The target is Crl, a sigma factor-binding protein from Vibrio vulnificus. The site spans a helix, a neighbouring strand and the acidic C-terminal tail.

Target sequence: MSEVTNNPTHNRLLAKLRAMGPYLRDPQSKEGLYYFDCLSVCIDDRKSPELREFWGWWMELEATEGGFTANYHIGKYDVEGNWLDLAIPKNALEEVNKTQNCFHLKLVKTLEENFQLSVAYHEQSVEFV

The binder is an antibody Fv, with its heavy (HC) and light (LC) chains each numbered sequentially. Starting sequences: VH: QVQLQESGPGLVKPSETLSLTCTVSGFSITGAVWHWVRQAPGKGLEWLGVIQYGSSAAYNTPFTSRLTISVDTSKNQFSLKLSSVTAADTAVYYCARGGQKAFAHWGQGTLVTVSS VL: EIVLTQSPDFQSVTPKEKVTITCRASQSVYSDFHWYQQKPDQSPKLLIKHTKTLESGIPSRFSGSGSGTDFTLTINSLEAEDAATYYCQQRLEKPVTFGQGTKLEIK

The predicted pose of the binder on its target:
């Protein structure tokens, strides 16, 4: 007897995730564990581009039975290219929430419509408005 | 461990302002996202709005002109003010925490009656 | 605004039987769909989140299924304590909306 599964290949999944926009971090991603981030708010846009820092979020998408678990974090993207786990200041919160909400809708739509795979939040995920 | 408790007057006169407070214990109000929901007697659940500390509130469309939600971090509370009330605003009012976008924690609810 | 329509509005049920409650969304909510139980004079209690994930402490006789626009809550072997009103909810977009409720009573 043969069993049929509805699991996309790593490469097919990556193609759809890339099409969502500039969120996927390919070098940090592997089969079953995909990384995304968003540089939501520039802290000081008068600095030259290589010195700019951003408030935003990053997210680890882990494969599960029949879907994925999304674990969001918030903080600062520094000049070294590292995410620092920090509280978002008041003046950046609205845009950080907006960019995450927009991305999350795209993610859910992409995975459900193309692969019938669901997305749930990880217990440790940061909450957004 | 997280507990929410609504408080405020149970009777409000028409055209006045309904004012409620949700006291949060066992968790910092700055660490989560908070909602108000109401339920008219014998009716279903109606979402009113949401707030996150440091951000603007978002309101259900029918209430945008008369609903205000705010946070008081010093008392670990968030509150609701609904102006120009009528008998249609008679309901049990619940506060809730929006963990994982589902409402896992609810207050006990408080009945507010709008009557002369 | 996404309208959720539950069926049935009311059902008289016998202990040990399988009970099914359905909820239809006016547009796809993908899997951003949740179920609550509310007993008289109590606040709602989260049963199932994200279509099929049981909340901690919820008995395994409860299950959820569906996707897109059509969702189902199942109680596999009804117990007397399950007499309550059940609400579906979507949180895909604001405003957050609930179904009108399904009341289960014991025969």
């Amino acid at each position: 007897m043969s069993e049929v599964t509805n699991n996309p290949t790593h490469n097919r999944l990556l193609a759809k995730l890339r099409a969502m926009g500039p969120y996927l971090r390919d070098p940090q991603s592997k089969e079953g564990l995909y990384y995304f981030d968003c540089l939501s708010v520039c802290i000081d846009d008068r600095k030259s581009p290589e010195l700019r820092e951003f408030w935003g979020w990053w997210m680890e998408l882990e494969a599960t039975e029949g879907g994925f678990t999304a674990n969001y974090h918030i903080g600062k993207y520094d000049v070294e290219g590292n995410w620092l786990d920090l509280a978002i200041p008041k003046n950046a919160l609205e845009e950080v929430n907006k960019t995450q909400n927009c991305f999350h809708l795209k993610l859910v739509k992409t995975l459900e419509e193309n692969f019938q795979l669901s997305v749930a939040y990880h217990e440790q995920s940061v909450e957004f408005v | 461990q997280v507990q929410l408790q609504e408080s405020g007057p149970g009777l409000v006169k028409p055209s006045e302002t309904l004012s409620l407070t949700c006291t949060v214990s066992g968790f910092s109000i700055t660490g989560a996202v908070w909602h108000w929901v109401r339920q008219a007697p014998g009716k279903g659940l109606e979402w009113l709005g949401v707030i996150q500390y440091g951000s603007s509130a978002a309101y259900n469309t029918p209430f945008t002109s008369r609903l205000t939600i705010s946070v008081d971090t010093s008392k670990n509370q968030f509150s609701l003010k609904l102006s120009s009330v009528t008998a249609a605003d008679t309901a049990v009012y619940y506060c809730a925490r929006g963990g994982q976008k589902a409402f896992a924690h609810w207050g006990q609810g408080t009945l507010v009656t709008v009557s002369s | 605004e996404i309208v959720l329509t539950q069926s049935p509005d009311f059902q008289s049920v016998t202990p040990k039987e399988k009970v099914t409650i359905t909820c239809r969304a006016s547009q796809s909510v993908y899997s951003d769909f949740h179920w609550y139980q509310q007993k008289p004079d109590q606040s709602p209690k989260l049963l199932i989140k994200h279509t099929k994930t049981l909340e901690s402490g919820i008995p395994s006789r409860f299950s959820g299924s569906g996707s897109g626009t059509d969702f189902t809550l199942t109680i596999n072997s009804l117990e007397a304590e399950d007499a309550a009103t059940y609400y579906c909810q979507q949180r895909l977009e604001k405003p957050v909306t609930f179904g009108q409720g399904t009341k289960l009573e014991i025969k």

All structures and outcomes here are model predictions, untested by experiment. Each trial alters the template, meaning the best design so far.

Do HC Gly99 to Lys, LC Asp32 to Tyr and LC Lys94 to Asn give better affinity than the template has? No, predicted affinity is about equal. Unlike the aspartate, LC Tyr32 engages the target, hydrogen-bonding to His104 and the Val119 backbone and resting against Val108 and Tyr121. HC Lys99 bonds to target Glu127, and LC Asn94 keeps the bond to target Val129. However, the pose shifts and HC Gln52 loses its contacts, which may offset the gains.

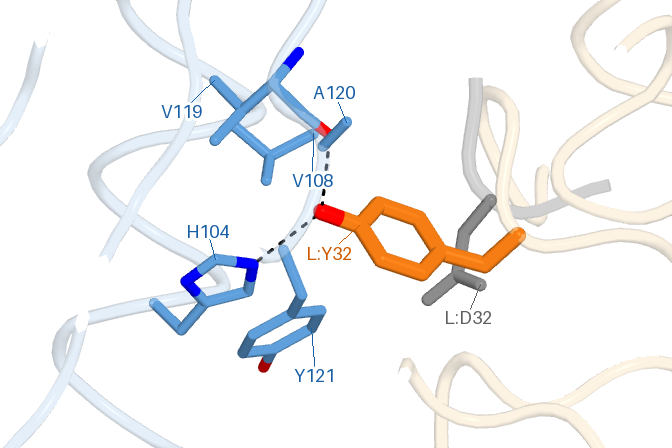
LC Asp32 (gray) to Tyr (orange), with target His104, Val108, Val119 and Tyr121 in blue. Here and below, any dashes link polar atoms that lie close in one sampled model; some don't hold up in repeat predictions, and the text doesn't count them.

How does LC Tyr30 to Arg alter recognition of the target? Predicted recognition worsens greatly. The tyrosine lies against target Val108, Lys109 and Glu112 and hydrogen-bonds to Glu113. With arginine, the binder cannot be placed reliably, suggesting that this helix suits a ring better than a positive charge, despite its glutamates.

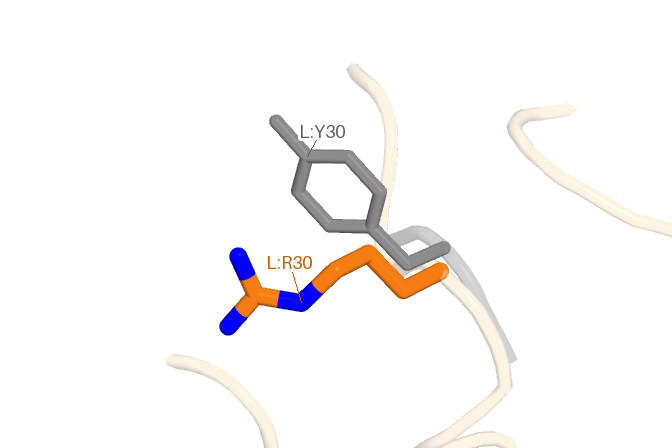
LC Tyr30 to Arg, with the old binder overlaid on the new pose and no target residue near enough to draw.

Is binding worse or better with HC Ser55 to Val, HC Ser56 to Pro and LC Glu93 to Lys? Neither; predicted binding is about unchanged. The valine settles against target Leu93, which serine only grazes, and the proline brushes target Glu94. LC position 93 makes no lasting contact either way, while HC Lys101 leaves target Tyr121.

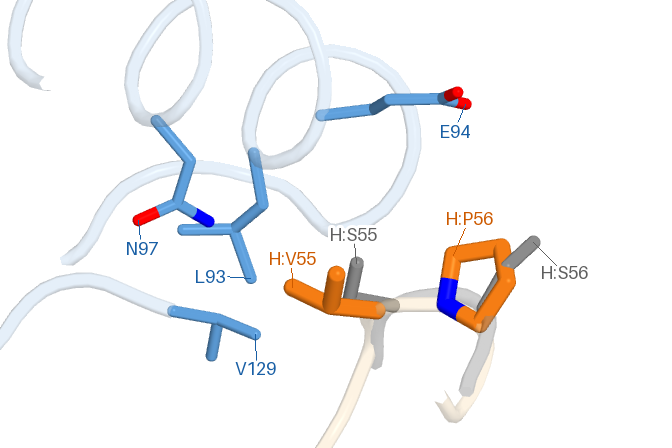
HC Ser55 to Val and Ser56 to Pro, near target Leu93, Glu94 and Asn97.

Do HC Ser56 to Pro, HC Gly99 to Lys and LC Asp32 to Tyr raise affinity? No, computed affinity is about equal. The tyrosine again spans helix and strand, the proline meets target Glu94, and the lysine forms a salt bridge with target Glu123. Possibly cancelling this, HC Val33 and Arg97 lose their polar links to target Glu127.

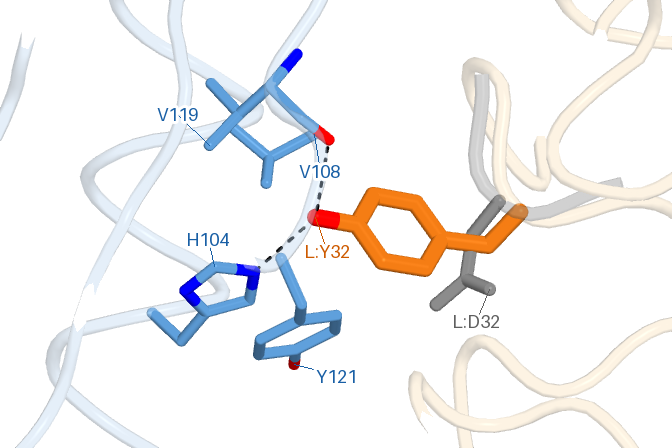
LC Asp32 to Tyr, beside target His104, Val108, Val119 and Tyr121.

How do HC Val33 to Asn, Gln52 to Arg and Ser56 to Asp affect recognition? It worsens in the model. The asparagine hydrogen-bonds to target Glu127 and the aspartate pairs with target Lys90, but the pose shifts. HC positions 33 and 52 both leave target Val129, and the glutamine's bond to target Asn97 disappears. No single substitution can be blamed.

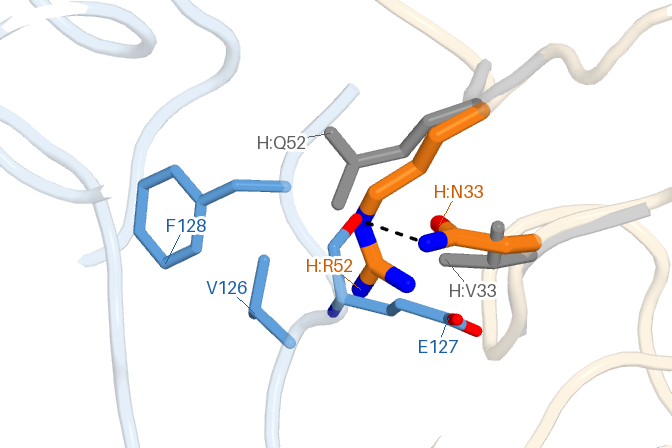
HC Val33 to Asn and Gln52 to Arg near target Val126, Glu127 and Phe128, with the old binder overlaid on the new pose.

Is binding worse or better with HC Gly31 to Glu, LC Asp32 to Tyr and LC Phe33 to Leu? It is predicted to be better, and all three enter the template. Where aspartate has no partner, the tyrosine ring meets target Val108 and Tyr121, with hydrogen bonds to His104 and the Val119 backbone. A ring with a polar tip suits such a mixed surface. Yet it brought no net gain in earlier combinations, so the other two substitutions may matter despite making no stable target contact.

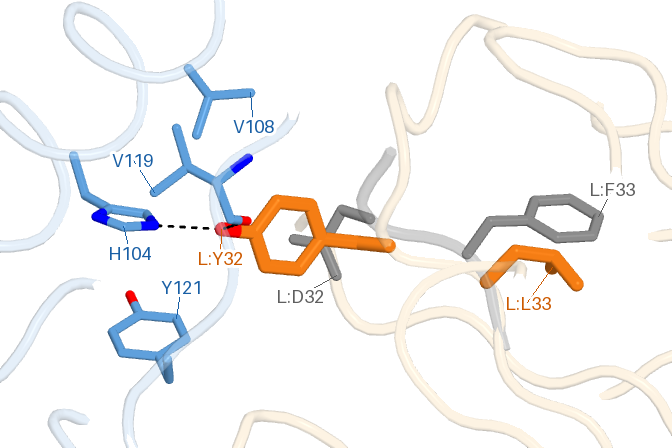
LC Asp32 to Tyr and Phe33 to Leu, with target His104, Val108, Val119 and Tyr121.

Does LC Arg91 to Thr give better affinity than the new template has? No, predicted affinity is poorer. In this template the arginine forms a salt bridge with target Glu127, whereas the short, neutral threonine finds no partner. HC Gln100 also loses contacts with target Tyr121 and His122, so the cost may extend beyond the charge pair.

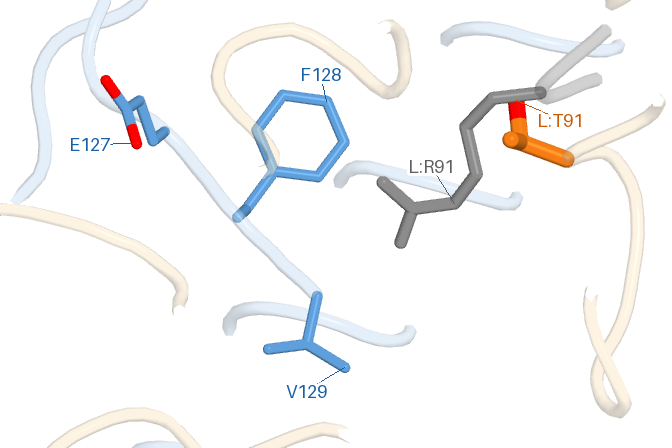
LC Arg91 to Thr, near target Glu127, Phe128 and Val129.

How do HC Gln100 to Met and LC Lys94 to Trp change recognition? Modelled recognition worsens. Methionine still lies along target Tyr121, His122 and Glu123, and tryptophan touches target Val129, but the old residues' hydrogen bonds to Tyr121, Glu127 and Val129 vanish. The target backbone here seems to prefer polar partners to hydrophobic bulk.

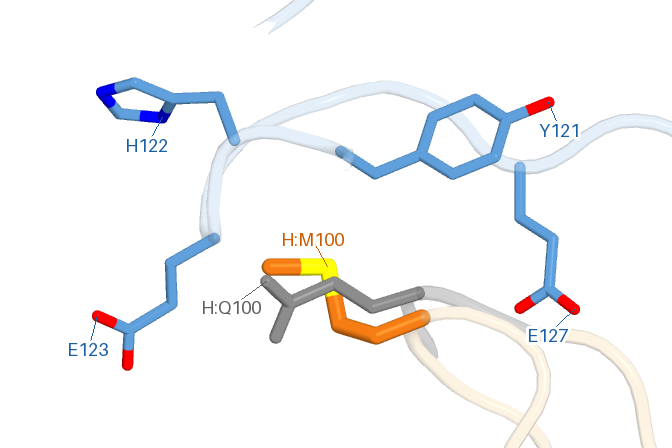
HC Gln100 to Met, beside target Tyr121, His122, Glu123 and Glu127.

Is binding worse or better with HC Gly54 to Gln and LC Tyr30 to Trp? Neither; computed binding is much the same, and the template stays. The glutamine adds a bond to the target's Lys90 backbone. Tryptophan covers the same helical patch as tyrosine without the bond to target Glu113, suggesting that the ring matters more than the hydroxyl.

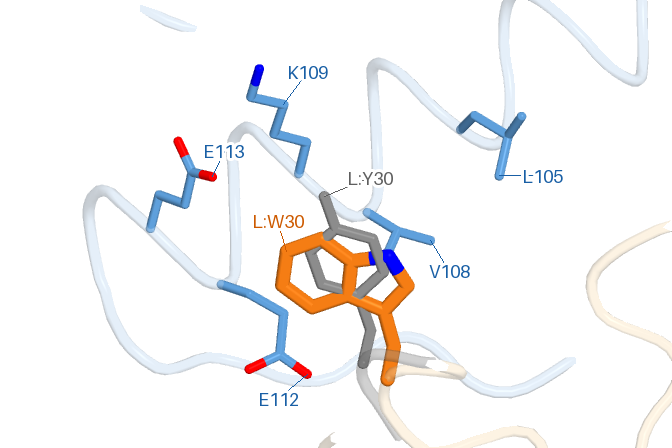
LC Tyr30 to Trp, against target Val108, Lys109, Glu112 and Glu113.

Do HC Gly99 to Arg, HC Lys101 to Gln and LC Arg91 to Trp improve affinity? No, it is expected to be slightly poorer. HC Arg99 gains a salt bridge with target Glu123, but the other substitutions give up a bond to the target's Phe128 backbone and the salt bridge with its Glu127. These losses may narrowly outweigh the gain.

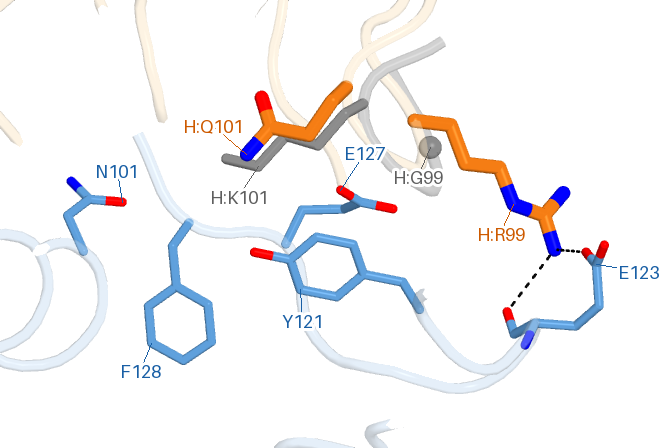
HC Lys101 to Gln and Gly99 to Arg, with target Tyr121, Glu123, Glu127 and Phe128.

How does HC Val33 to His alter recognition? Predicted recognition worsens sharply. Histidine keeps valine's contacts with target Glu127 and Val129, and adds Phe128 and a bond to the Glu127 backbone. However, HC Gln100 no longer rests on target Tyr121, His122 and Glu123. The larger, more polar residue may disturb the neighbouring loop's fit.

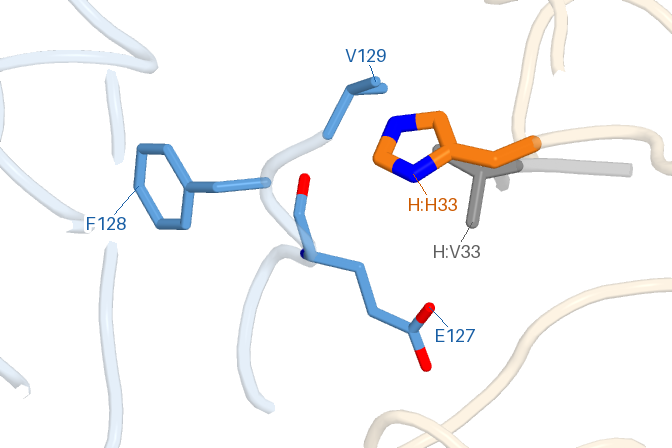
HC Val33 to His, beside target Glu127, Phe128 and Val129.

Is binding worse or better with HC Gly99 to Lys alone? Better, by prediction, and the lysine joins the template. Glycine only skims target Glu127, while the long, positive lysine reaches target Glu123 and forms a salt bridge. That probably explains the gain, which comes even though LC Arg91 loses its own bridge. The same lysine appeared in two neutral combinations, so context evidently matters.

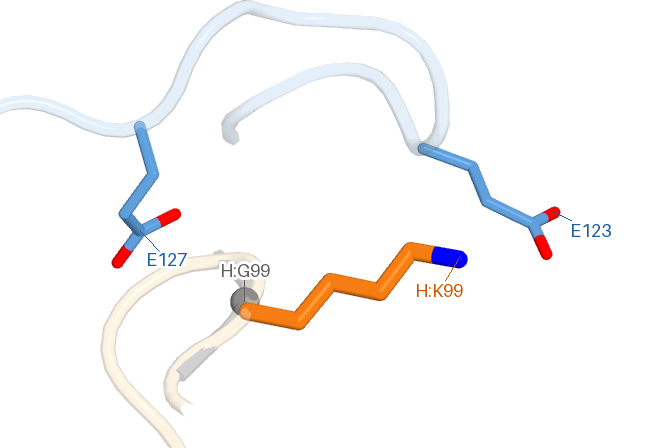
HC Gly99 to Lys, near target Glu123 and Glu127.

Does HC Gln52 to Lys give better affinity than this template has? No, modelled affinity is about equal, and glutamine stays. Lysine keeps the contact with target Val129 and trades a hydrogen bond to target Asn97 for one to the Glu127 backbone, apparently an even exchange.

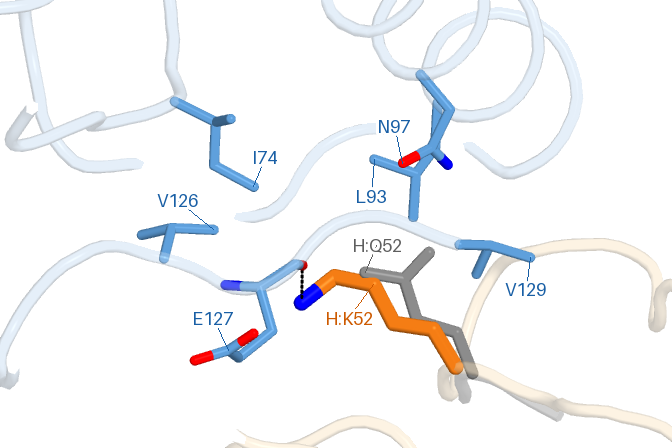
HC Gln52 to Lys, among target Leu93, Asn97, Glu127 and Val129.

How do HC Ser55 to Val and Ser56 to Pro affect recognition? Predicted recognition improves, and both are kept. Valine gives target Leu93 a more hydrophobic partner than serine does, and HC Tyr53 gains a hydrogen bond to target Lys90. Proline scarcely reaches target Glu94 but may stiffen the loop. The pair's earlier neutral result could reflect either the older template or the accompanying LC Glu93 to Lys.

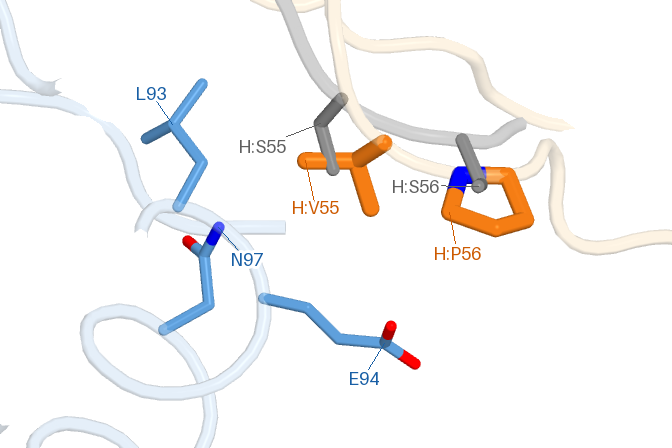
HC Ser55 to Val and Ser56 to Pro, beside target Leu93, Glu94 and Asn97.

Is binding worse or better with HC Val33 to Lys and HC Lys101 to Ile? Far worse, the model predicts. HC Lys33 forms a salt bridge with target Glu127, but in a different pose. Isoleucine loses the old lysine's hold on target Tyr121, Glu127 and Phe128. Either substitution could be responsible.

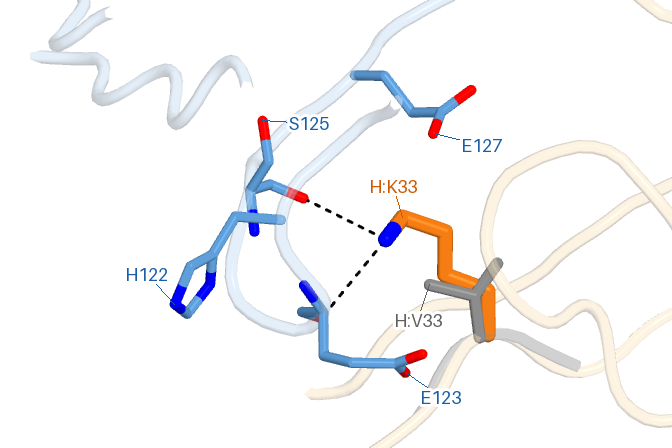
HC Val33 to Lys near target Glu123, Ser125 and Glu127, with the old binder overlaid on the new pose.

Do HC Glu31 to Gly, LC Tyr32 to Asp and LC Lys94 to Asp improve affinity? No, predicted affinity is far poorer. HC position 31 remains out of contact, but the tyrosine's links to helix and strand disappear, as does the lysine's bond to target Val129. Two short, negative side chains probably suit this acidic site badly, though their effects are not separated.

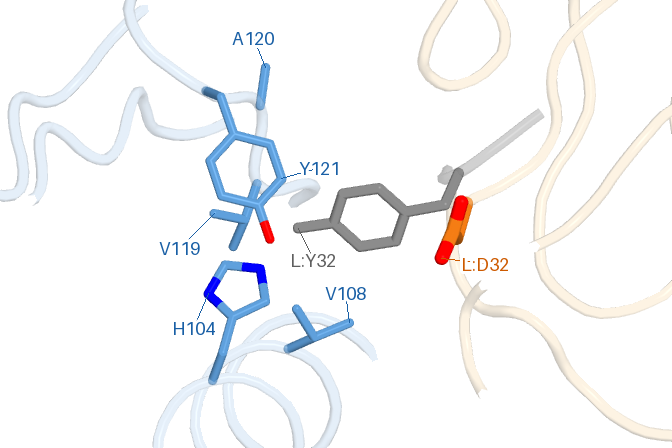
LC Tyr32 to Asp, with target His104, Val108, Val119 and Tyr121.

The best design overall carries HC Glu31, Val55, Pro56 and Lys99 with LC Tyr32 and Leu33, and is predicted to bind far better than the starting antibody. Its sequences: VH: QVQLQESGPGLVKPSETLSLTCTVSGFSITEAVWHWVRQAPGKGLEWLGVIQYGVPAAYNTPFTSRLTISVDTSKNQFSLKLSSVTAADTAVYYCARGKQKAFAHWGQGTLVTVSS VL: EIVLTQSPDFQSVTPKEKVTITCRASQSVYSYLHWYQQKPDQSPKLLIKHTKTLESGIPSRFSGSGSGTDFTLTINSLEAEDAATYYCQQRLEKPVTFGQGTKLEIK

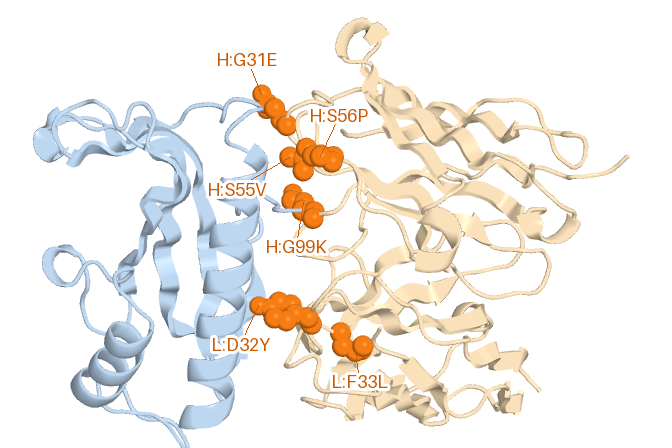
The final complex, with the target pale blue, the binder pale orange and side chains that differ from the start as orange spheres.

The predictions favor aromatic residues against the target's helix and strand: tyrosine, or perhaps tryptophan, at LC 30, and tyrosine at LC 32. Near target Leu93, they favor valine and proline together at HC 55 and 56.

Along the strand and acidic tail, they favor long hydrogen-bond donors, often positive: lysine at HC 99, glutamine or lysine at HC 52, and arginine at LC 91. Combined substitutions also support keeping HC Gln100, HC Lys101 and LC Lys94. HC 33 fares best as a compact valine.

They argue against arginine at LC 30, larger or polar residues at HC 33, aspartates at LC 32 and 94, and hydrophobic replacements for the donors facing the tail. A new contact is favored only when enough of the surrounding interface survives it.